# Designing a nanobody against an acylphosphatase-like domain

The target is an acylphosphatase-like domain-containing protein from Bacteroidota, and the sequence here may be just one domain of it. The site spans several strands, neighbouring loops and the end of the chain.

Target sequence: MTTCSMITFHRATYDDGFGFACMQAAYKLGICGRMDYSPFQGVTILAEGEEDNLSAFIDWIIQHAGYINHFSNQQLNRQPFNYKEFDIYRHTA

Starting nanobody: QVQLQESGGGLVQAGGSLRLSCAASGSDVSDYNRGWYRQAPGKEREFVAGITTDGIPNYADSVKGRFTISRDNDTVYLQMNSLKPEDTAVYYCAAEKAITPEITERYDYWGQGTQVTVSS

Backbone model:
């Protein structure tokens, strides 16, 4: 069963390769979705996949994000988004 | 339509302080993250400070401990203390629609900019 989550947090830096590593972890776990990053909102991840794999992906984020603030994981009660892959979107000037 | 207007810029000596304001008019801006960017001549625009819809602030490393962002209704403030010549720039107020499961399209609004000049 496909489960959907919204994961949010702030990180001190985004130029250390975390986004790419997160995309690789999502690929290995069969997680589709998107990561949005902006200096204002921080990281917002909309993710979907099999329940156990999504849980493992969230554990991976916690273990590899380094120092983070205001971490939130909200399981969404909704139909799947039907993302085909995991993409990164950066909101810069 | 959201319109943003900066105020509070000017000339100040190094070590001094300025307070920038950004007033928003038009539609409801409660769903917008708010903040400040700056651009010095010959440089790319850089992030200075932001504050989320939930009031969580974030700062560029270069201004941490010296600048404070705050939010009061439709107005966002940037208190700038211990100013340095390298803080000289045009400061732009910005509003960025918060990403939610329902809204993933980018919606950005920008002010016209206010000059801050810090003399040695």
């Amino acid at each position: 069963m496909t489960t959907c989550s919204m994961i949010t947090f702030h990180r001190a830096t985004y130029d250390d390769g975390f986004g790419f590593a997160c995309m690789q972890a999502a690929y290995k776990l069969g997680i589709c979705g998107r990561m949005d990053y902006s200096p204002f909102q921080g990281v917002t991840i909309l993710a979907e996949g099999e329940e156990d794999n999504l849980s493992a992906f969230i554990d991976w984020i916690i273990q590899h994000a380094g120092y983070i603030n205001h971490f939130s994981n909200q399981q969404l009660n909704r139909q799947p988004f039907n993302y085909k892959e995991f993409d990164i979107y950066r909101h810069t000037a | 339509q959201v319109q943003l207007q900066e105020s509070g810029g000017g000339l100040v000596q190094a070590g001094g302080s300025l307070r920038l304001s950004c007033a928003a008019s038009g539609s409801d801006v409660s769903d917008y993250n708010r903040g400040w960017y700056r651009q010095a001549p010959g440089k790319e625009r850089e992030f200075v400070a932001g504050i989320t819809t939930d009031g969580i602030p974030n700062y560029a490393d270069s201004v941490k401990g010296r600048f404070t962002i705050s939010r009061d209704n439709d107005t966002v403030y940037l208190q700038m203390n211990s100013l340095k010549p390298e803080d000289t720039a045009v400061y732009y107020c910005a509003a960025e629609k918060a990403i939610t499961p329902e809204i993933t399209e980018r919606y950005d609004y920008w002010g016209q900019g206010t000059q801050v000049t810090v003399s040695s």

Residues are numbered sequentially along each chain, without an antibody numbering scheme. No experiment stands behind these structures or outcomes; all are computed predictions. Each variant is made from the running best, initially the starting nanobody, and every change is to the binder.

## Leucine in place of Gly35

Problem: How is this variant predicted to fare against the running best?

Solution: It fares far worse. Binder Gly35, in CDR1, just grazes target Phe40, and with leucine the binder has no reliable placement. Glycine has no side chain, so it may leave room that the target's ring needs.

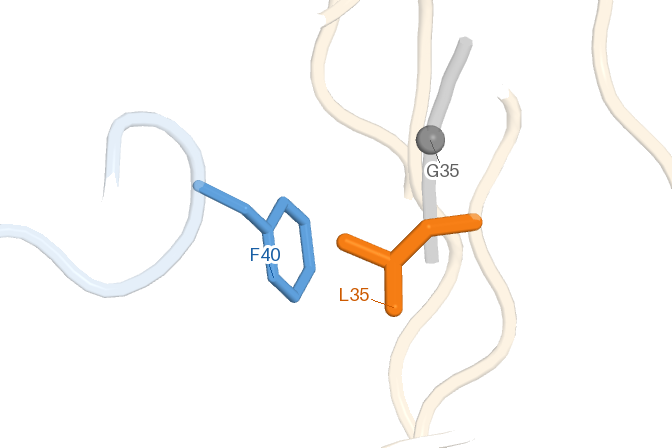
Leucine in place of Gly35 near target Phe40, with the old side chain gray, the new one orange and target residues blue. Each close-up shows one of several predicted models, with close polar atoms joined by dashes; some don't hold up in repeat predictions, and the text doesn't count them.

## Glutamate in place of Arg106

Problem: Is this change expected to be good or bad for binding?

Solution: Bad. Binder Arg106, in CDR3, rests against target His91, while the glutamate variant yields no trustworthy complex. A shorter, negatively charged side chain may cover the histidine poorly.

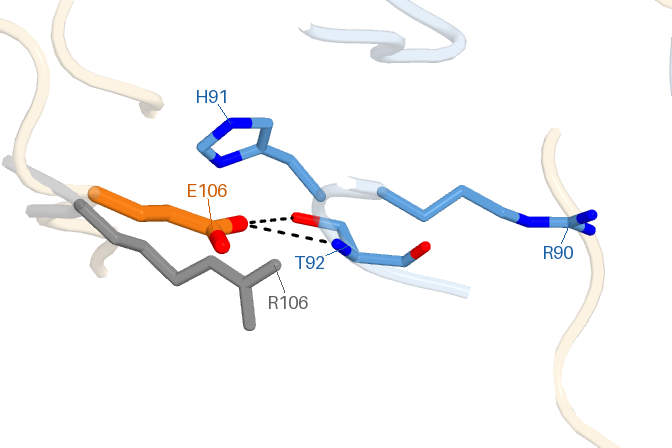
Glutamate in place of Arg106, with target Arg90, His91 and Thr92.

## Valine in place of Arg34, lysine in place of Thr52, methionine in place of Ala94

Problem: Is this variant predicted to bind worse than the running best?

Solution: Yes, far worse. Binder Arg34 in CDR1 brushes target Phe40, binder Thr52 in CDR2 skims target His10, Phe40 and Gln41, and binder Ala94 in CDR3 lies against the same ring. Afterwards the binding arrangement is uncertain. Crowding around Phe40 is plausible, but no single change can be blamed.

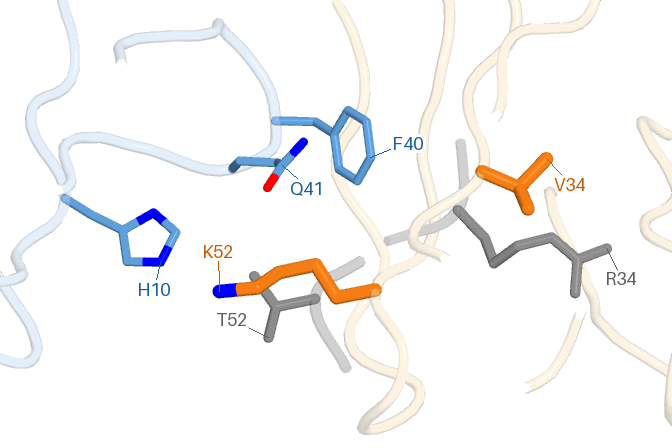
Lysine in place of Thr52 and valine in place of Arg34, with target His10, Phe40 and Gln41.

## Asparagine in place of Thr104

Problem: How does this variant compare with the running best in the prediction?

Solution: It fares worse. Binder Thr104, in CDR3, leans on target Arg34 and hydrogen-bonds to it through its own backbone. The asparagine variant cannot be placed with confidence. Asparagine has the same backbone atoms, so threonine's compact, branched shape may be what matters.

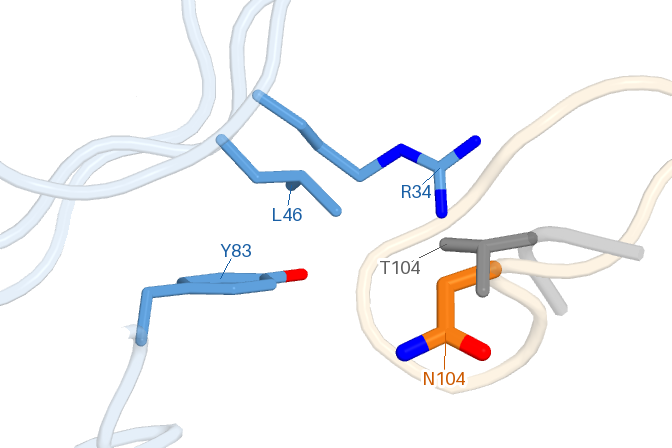
Asparagine in place of Thr104, with target Arg34, Leu46 and Tyr83.

## Arginine in place of Gly50

Problem: Good or bad for predicted binding?

Solution: Bad. Binder Gly50, in CDR2, sits at the edge of contact with target Phe40. Arginine leaves the docking unresolved, perhaps because a long, charged side chain intrudes on the space around the ring.

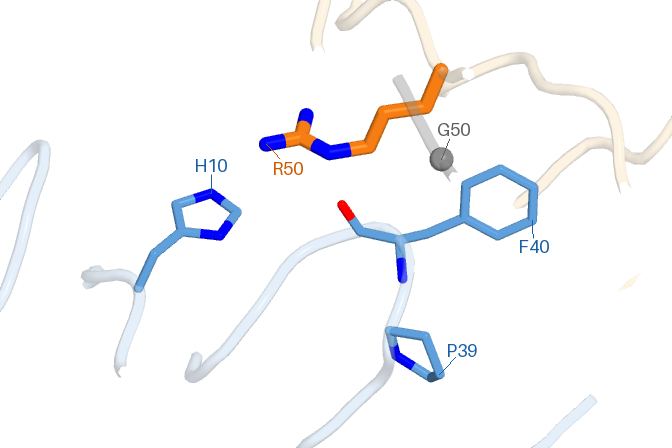
Arginine in place of Gly50, with target His10, Pro39 and Phe40.

## Aspartate in place of Gly50

Problem: Is this variant expected to be a worse binder than the running best?

Solution: Yes, much worse. The light touch of binder Gly50 on target Phe40 again gives way to an uncertain complex. Both charge signs lose, which suggests that added bulk, or any charge beside the nonpolar ring, is unwelcome.

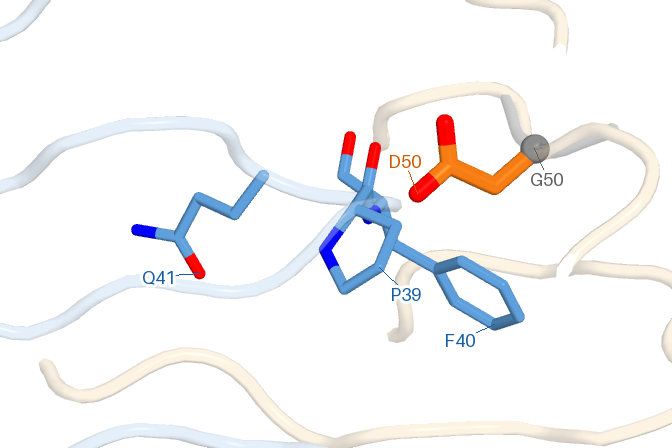
Aspartate in place of Gly50, laid onto the earlier design's pose, with target Pro39, Phe40 and Gln41.

## Glycine in place of Ile56

Problem: How is this variant modelled to fare?

Solution: It fares worse. Binder Ile56, in CDR2, presses against target His70, and with glycine no dependable arrangement emerges. Removing the side chain probably costs that nonpolar contact and may loosen the loop.

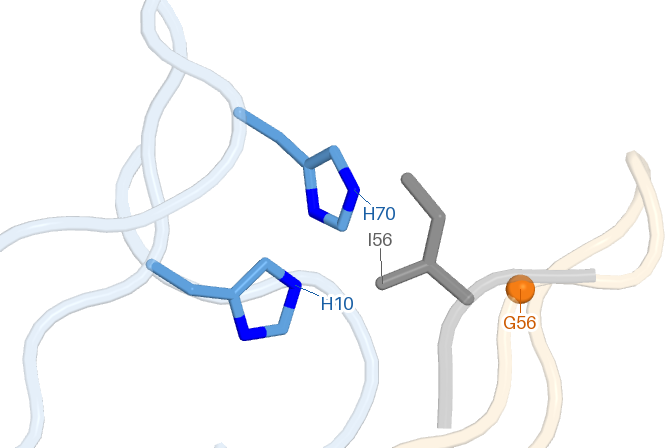
Glycine in place of Ile56, with target His10 and His70.

## Leucine in place of Ile99

Problem: Is the computed effect on binding good or bad?

Solution: Bad. Binder Ile99, in CDR3, lies over target Asp36 and Thr44, and its backbone hydrogen-bonds to target Gln41. With leucine the binder's position is in doubt. The two side chains are equal in size but branch differently, so the fit probably depends on shape.

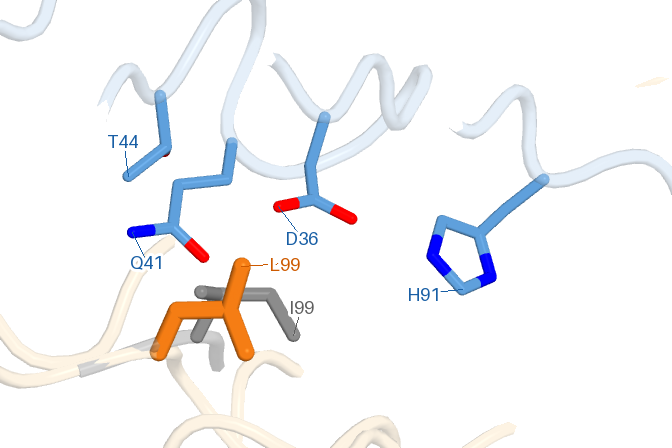
Leucine in place of Ile99, with target Asp36, Gln41, Thr44 and His91.

## Serine in place of Glu96

Problem: Does this change leave the binder worse in the prediction?

Solution: No, it binds better. Binder Glu96, in CDR3, hydrogen-bonds to target Ser38 and rests on target Phe40. Serine instead touches target Ala93 and bonds to its backbone. Binder Tyr37 gains a bond to the backbone of target Thr92, and binder Asn33 settles against target Gln41.

In exchange, binder Tyr37 and Trp110 leave target Ala93, and binder Ile99 leaves target Thr44. The small hydroxyl side chain may let the target's tail settle differently. This variant becomes the running best.

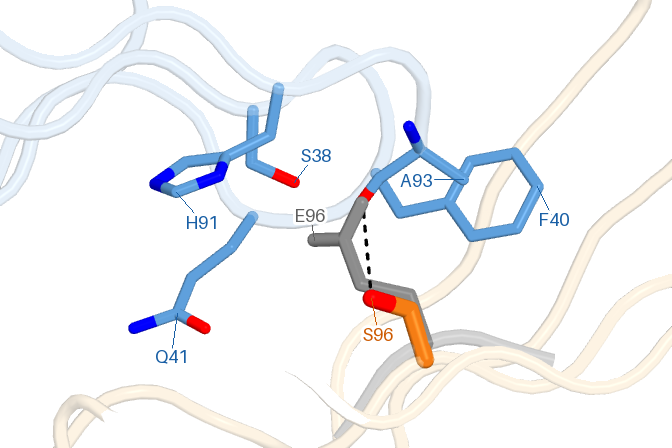
Serine in place of Glu96, with target Ser38, Phe40, Gln41, His91 and Ala93.

## Methionine in place of Arg34

Problem: How is this variant expected to fare against the running best?

Solution: About equally. At binder position 34, both side chains only graze target Phe40, though binder Asn33 stops packing against target Gln41. The arginine's charge seems to contribute little. The change is not kept.

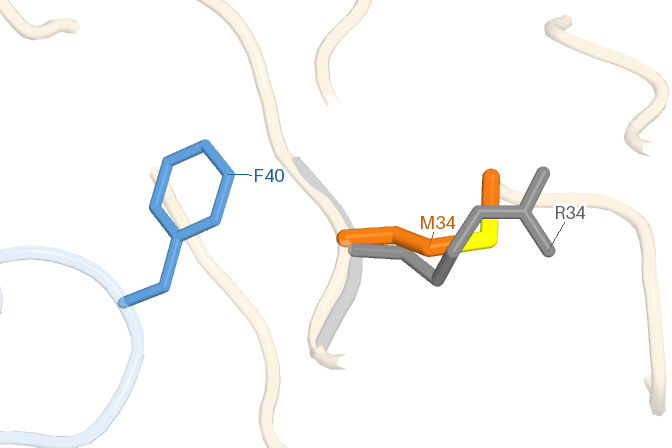
Methionine in place of Arg34, with target Phe40.

## Methionine in place of Arg34, glutamate in place of Ser96, leucine in place of Thr104

Problem: Are these changes predicted to be good or bad for binding?

Solution: Very bad. Binder Met34 still grazes target Phe40, Glu96 trades target Ala93 for Ser38 and Phe40, and Leu104 touches target Leu46 as well as target Arg34. Binder Tyr37 and Arg45 meet target Ala93, and binder Arg106 bonds to target His91. Binder Tyr37 loses its bond to target Thr92, and binder Asn33 its packing on target Gln41.

These contacts do not explain so large a drop. Methionine alone is about neutral, which casts suspicion on the other two changes without separating them.

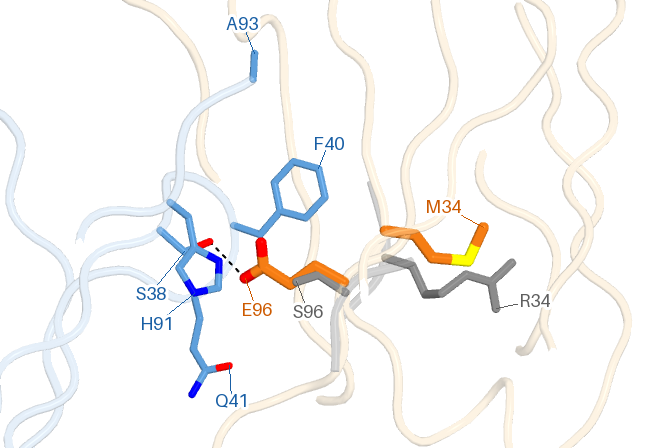
Glutamate in place of Ser96 and methionine in place of Arg34, with target Ser38, Phe40, Gln41, His91 and Ala93.

## Phenylalanine in place of Arg106

Problem: Is this variant modelled to bind worse than the running best?

Solution: Yes, far worse. Binder Arg106 lies against target His91, and phenylalanine leaves no convincing complex. A rigid ring may fit poorly with the binder's CDR3 as it stands, carrying Ser96 and Ala98.

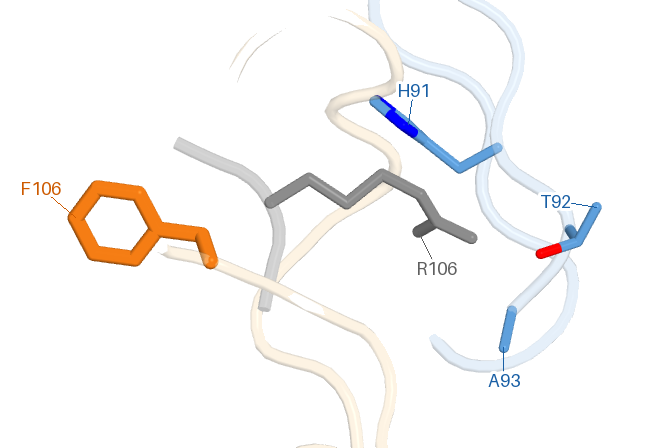
Phenylalanine in place of Arg106, laid onto the earlier design's pose, with target His91, Thr92 and Ala93.

## Proline in place of Ala98

Problem: How does this variant fare in the prediction?

Solution: It fares worse. Binder Ala98, in CDR3, brushes target Gln41, whereas proline makes no lasting contact. Binder Ser96 gives up its bond to target Ala93, meeting target Phe40 and bonding to Gln41 instead. Binder Arg45 reaches target Ala93, but binder Asn33 and Tyr37 lose their bonds to target Gln41 and Thr92. Proline restricts the backbone, which may disturb the arrangement that Ser96 supports.

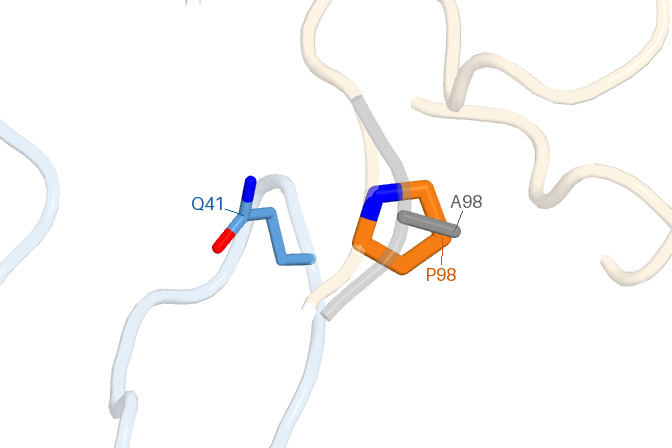
Proline in place of Ala98, with target Gln41.

## Glutamate in place of Ser96, phenylalanine in place of Ile99, leucine in place of Thr104

Problem: Good or bad for expected binding?

Solution: Very bad. Beforehand, binder Ser96 holds target Ala93, binder Ile99 meets target Asp36 and Gln41, and binder Thr104 leans on target Arg34. Afterwards no placement is credible. Larger side chains at 99 and 104 may crowd the target's strands, but the effects cannot be separated.

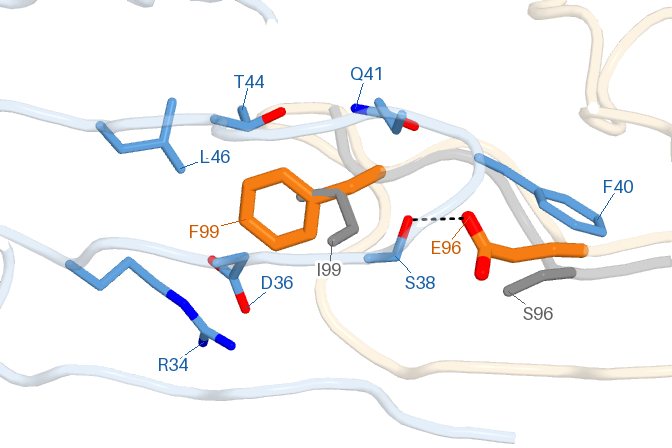
Phenylalanine in place of Ile99 and glutamate in place of Ser96, with target Arg34, Asp36, Ser38, Phe40, Gln41, Thr44 and Leu46.

## Glutamate in place of Ser96, proline in place of Ala98, phenylalanine in place of Arg106

Problem: Is this variant predicted to be worse than the running best?

Solution: No, it binds better. Binder Glu96 leaves target Ala93 for a bond to Ser38 and contact with Phe40. Binder Pro98 brushes target Gln41 as alanine does, and binder Phe106 takes over the packing on target His91. Binder Tyr37 and Trp110 return to target Ala93, and the backbone of binder Thr104 bonds to target Arg34, while Tyr37 loses its bond to target Thr92.

Proline and phenylalanine each lose alone alongside Ser96, so the gain appears to depend on the combination, perhaps through a loop shape that accommodates the ring. All three changes are carried forward.

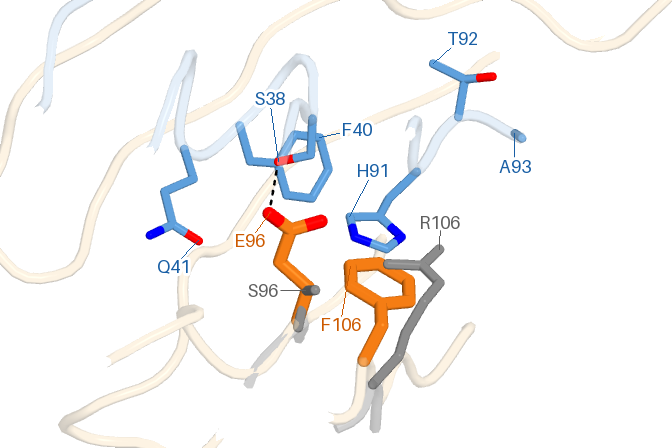
Glutamate in place of Ser96 and phenylalanine in place of Arg106, with target Ser38, Phe40, Gln41, His91, Thr92 and Ala93.

## Leucine in place of Asp108

Problem: How is this variant computed to fare against the running best?

Solution: It fares better. Binder Asp108, in CDR3, has no stable partner on the target, while leucine nestles against target Phe40 and Ala93. Replacing a charge with a nonpolar side chain probably suits these nonpolar neighbours.

Binder Tyr37 gains contact with target Pro39, and binder Glu96 bonds to the backbone of target Phe40. Binder Asn58 trades its bond to target Pro39 for packing on His10, and binder Thr104 loses its backbone bond to target Arg34. The leucine is kept.

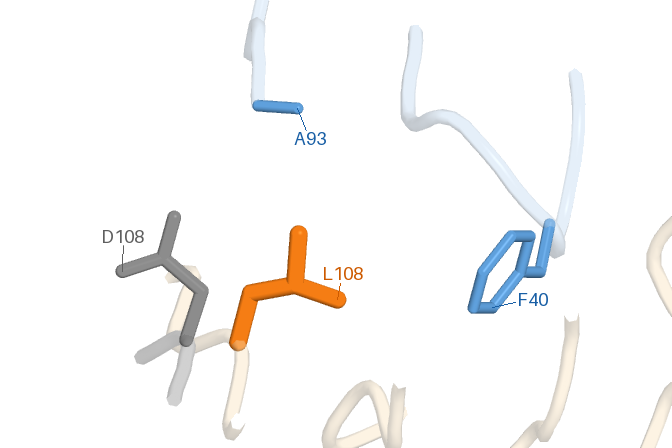
Leucine in place of Asp108, with target Phe40 and Ala93.

## Threonine in place of Asp54

Problem: Is this change predicted to be good or bad for binding?

Solution: Neither. At binder position 54, in CDR2, neither side chain keeps contact with the target, which probably explains the indifference. Aspartate stays.

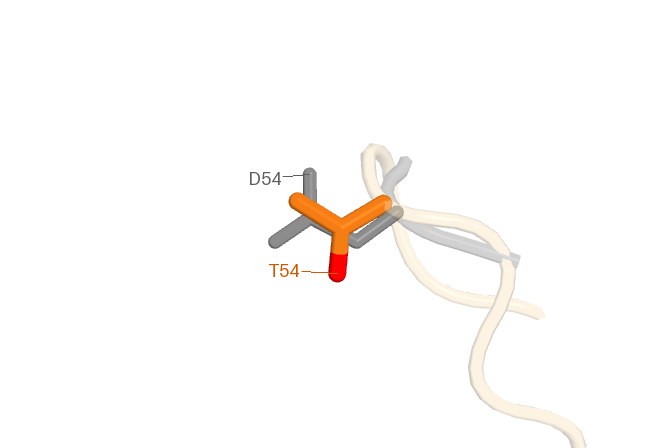
Threonine in place of Asp54, with no target residue close enough to be drawn.

## What this target wants from a binder

The overall best differs from the start by proline in place of Ala98, phenylalanine in place of Arg106 and leucine in place of Asp108. It is predicted to bind far better than the start, and its modelled interface is moderately confident.

Final nanobody: QVQLQESGGGLVQAGGSLRLSCAASGSDVSDYNRGWYRQAPGKEREFVAGITTDGIPNYADSVKGRFTISRDNDTVYLQMNSLKPEDTAVYYCAAEKPITPEITEFYLYWGQGTQVTVSS

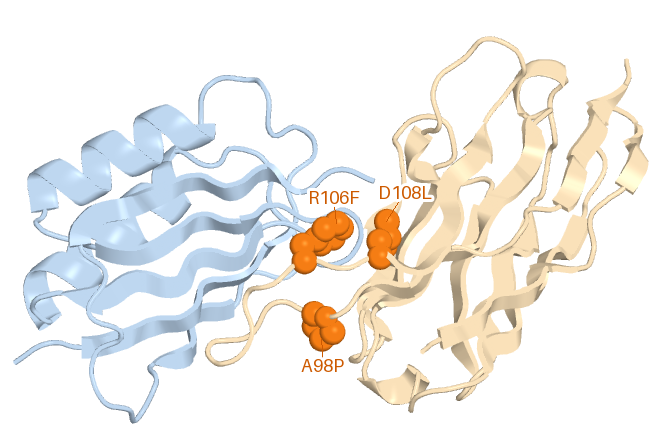
The whole final complex, with the target pale blue, the binder pale orange and side chains that differ from the start as orange spheres.

The predictions favor a largely nonpolar cradle for target Phe40, built from binder Tyr37, Phe47, Ala94 and Leu108, with glycines at 35 and 50 apparently leaving room. Binder Leu108, Tyr37 and Trp110 also cover target Ala93. Polar side chains secure the same target loop: binder Asn33 bonds to Gln41, and binder Glu96 to Ser38 and the backbones of Phe40 and Gln41.

Along the strands, they favor branched side chains, with binder Ile99 over target Asp36 and Thr44 and binder Thr104 against target Arg34. Binder Pro101, never varied, touches target Met6, Leu46, Leu76 and Phe81. Binder Ile56 supplies nonpolar bulk against target His70. Binder Phe106 covers target Ser38, Pro39 and His91, but is favored only in the company of Glu96 and Pro98.

The predictions argue against bulk or charge at the two glycines, stripping the side chain from 56, reshaping 99 or 104, putting glutamate at 106, and adding Pro98 or Phe106 alone to a binder that carries Ser96.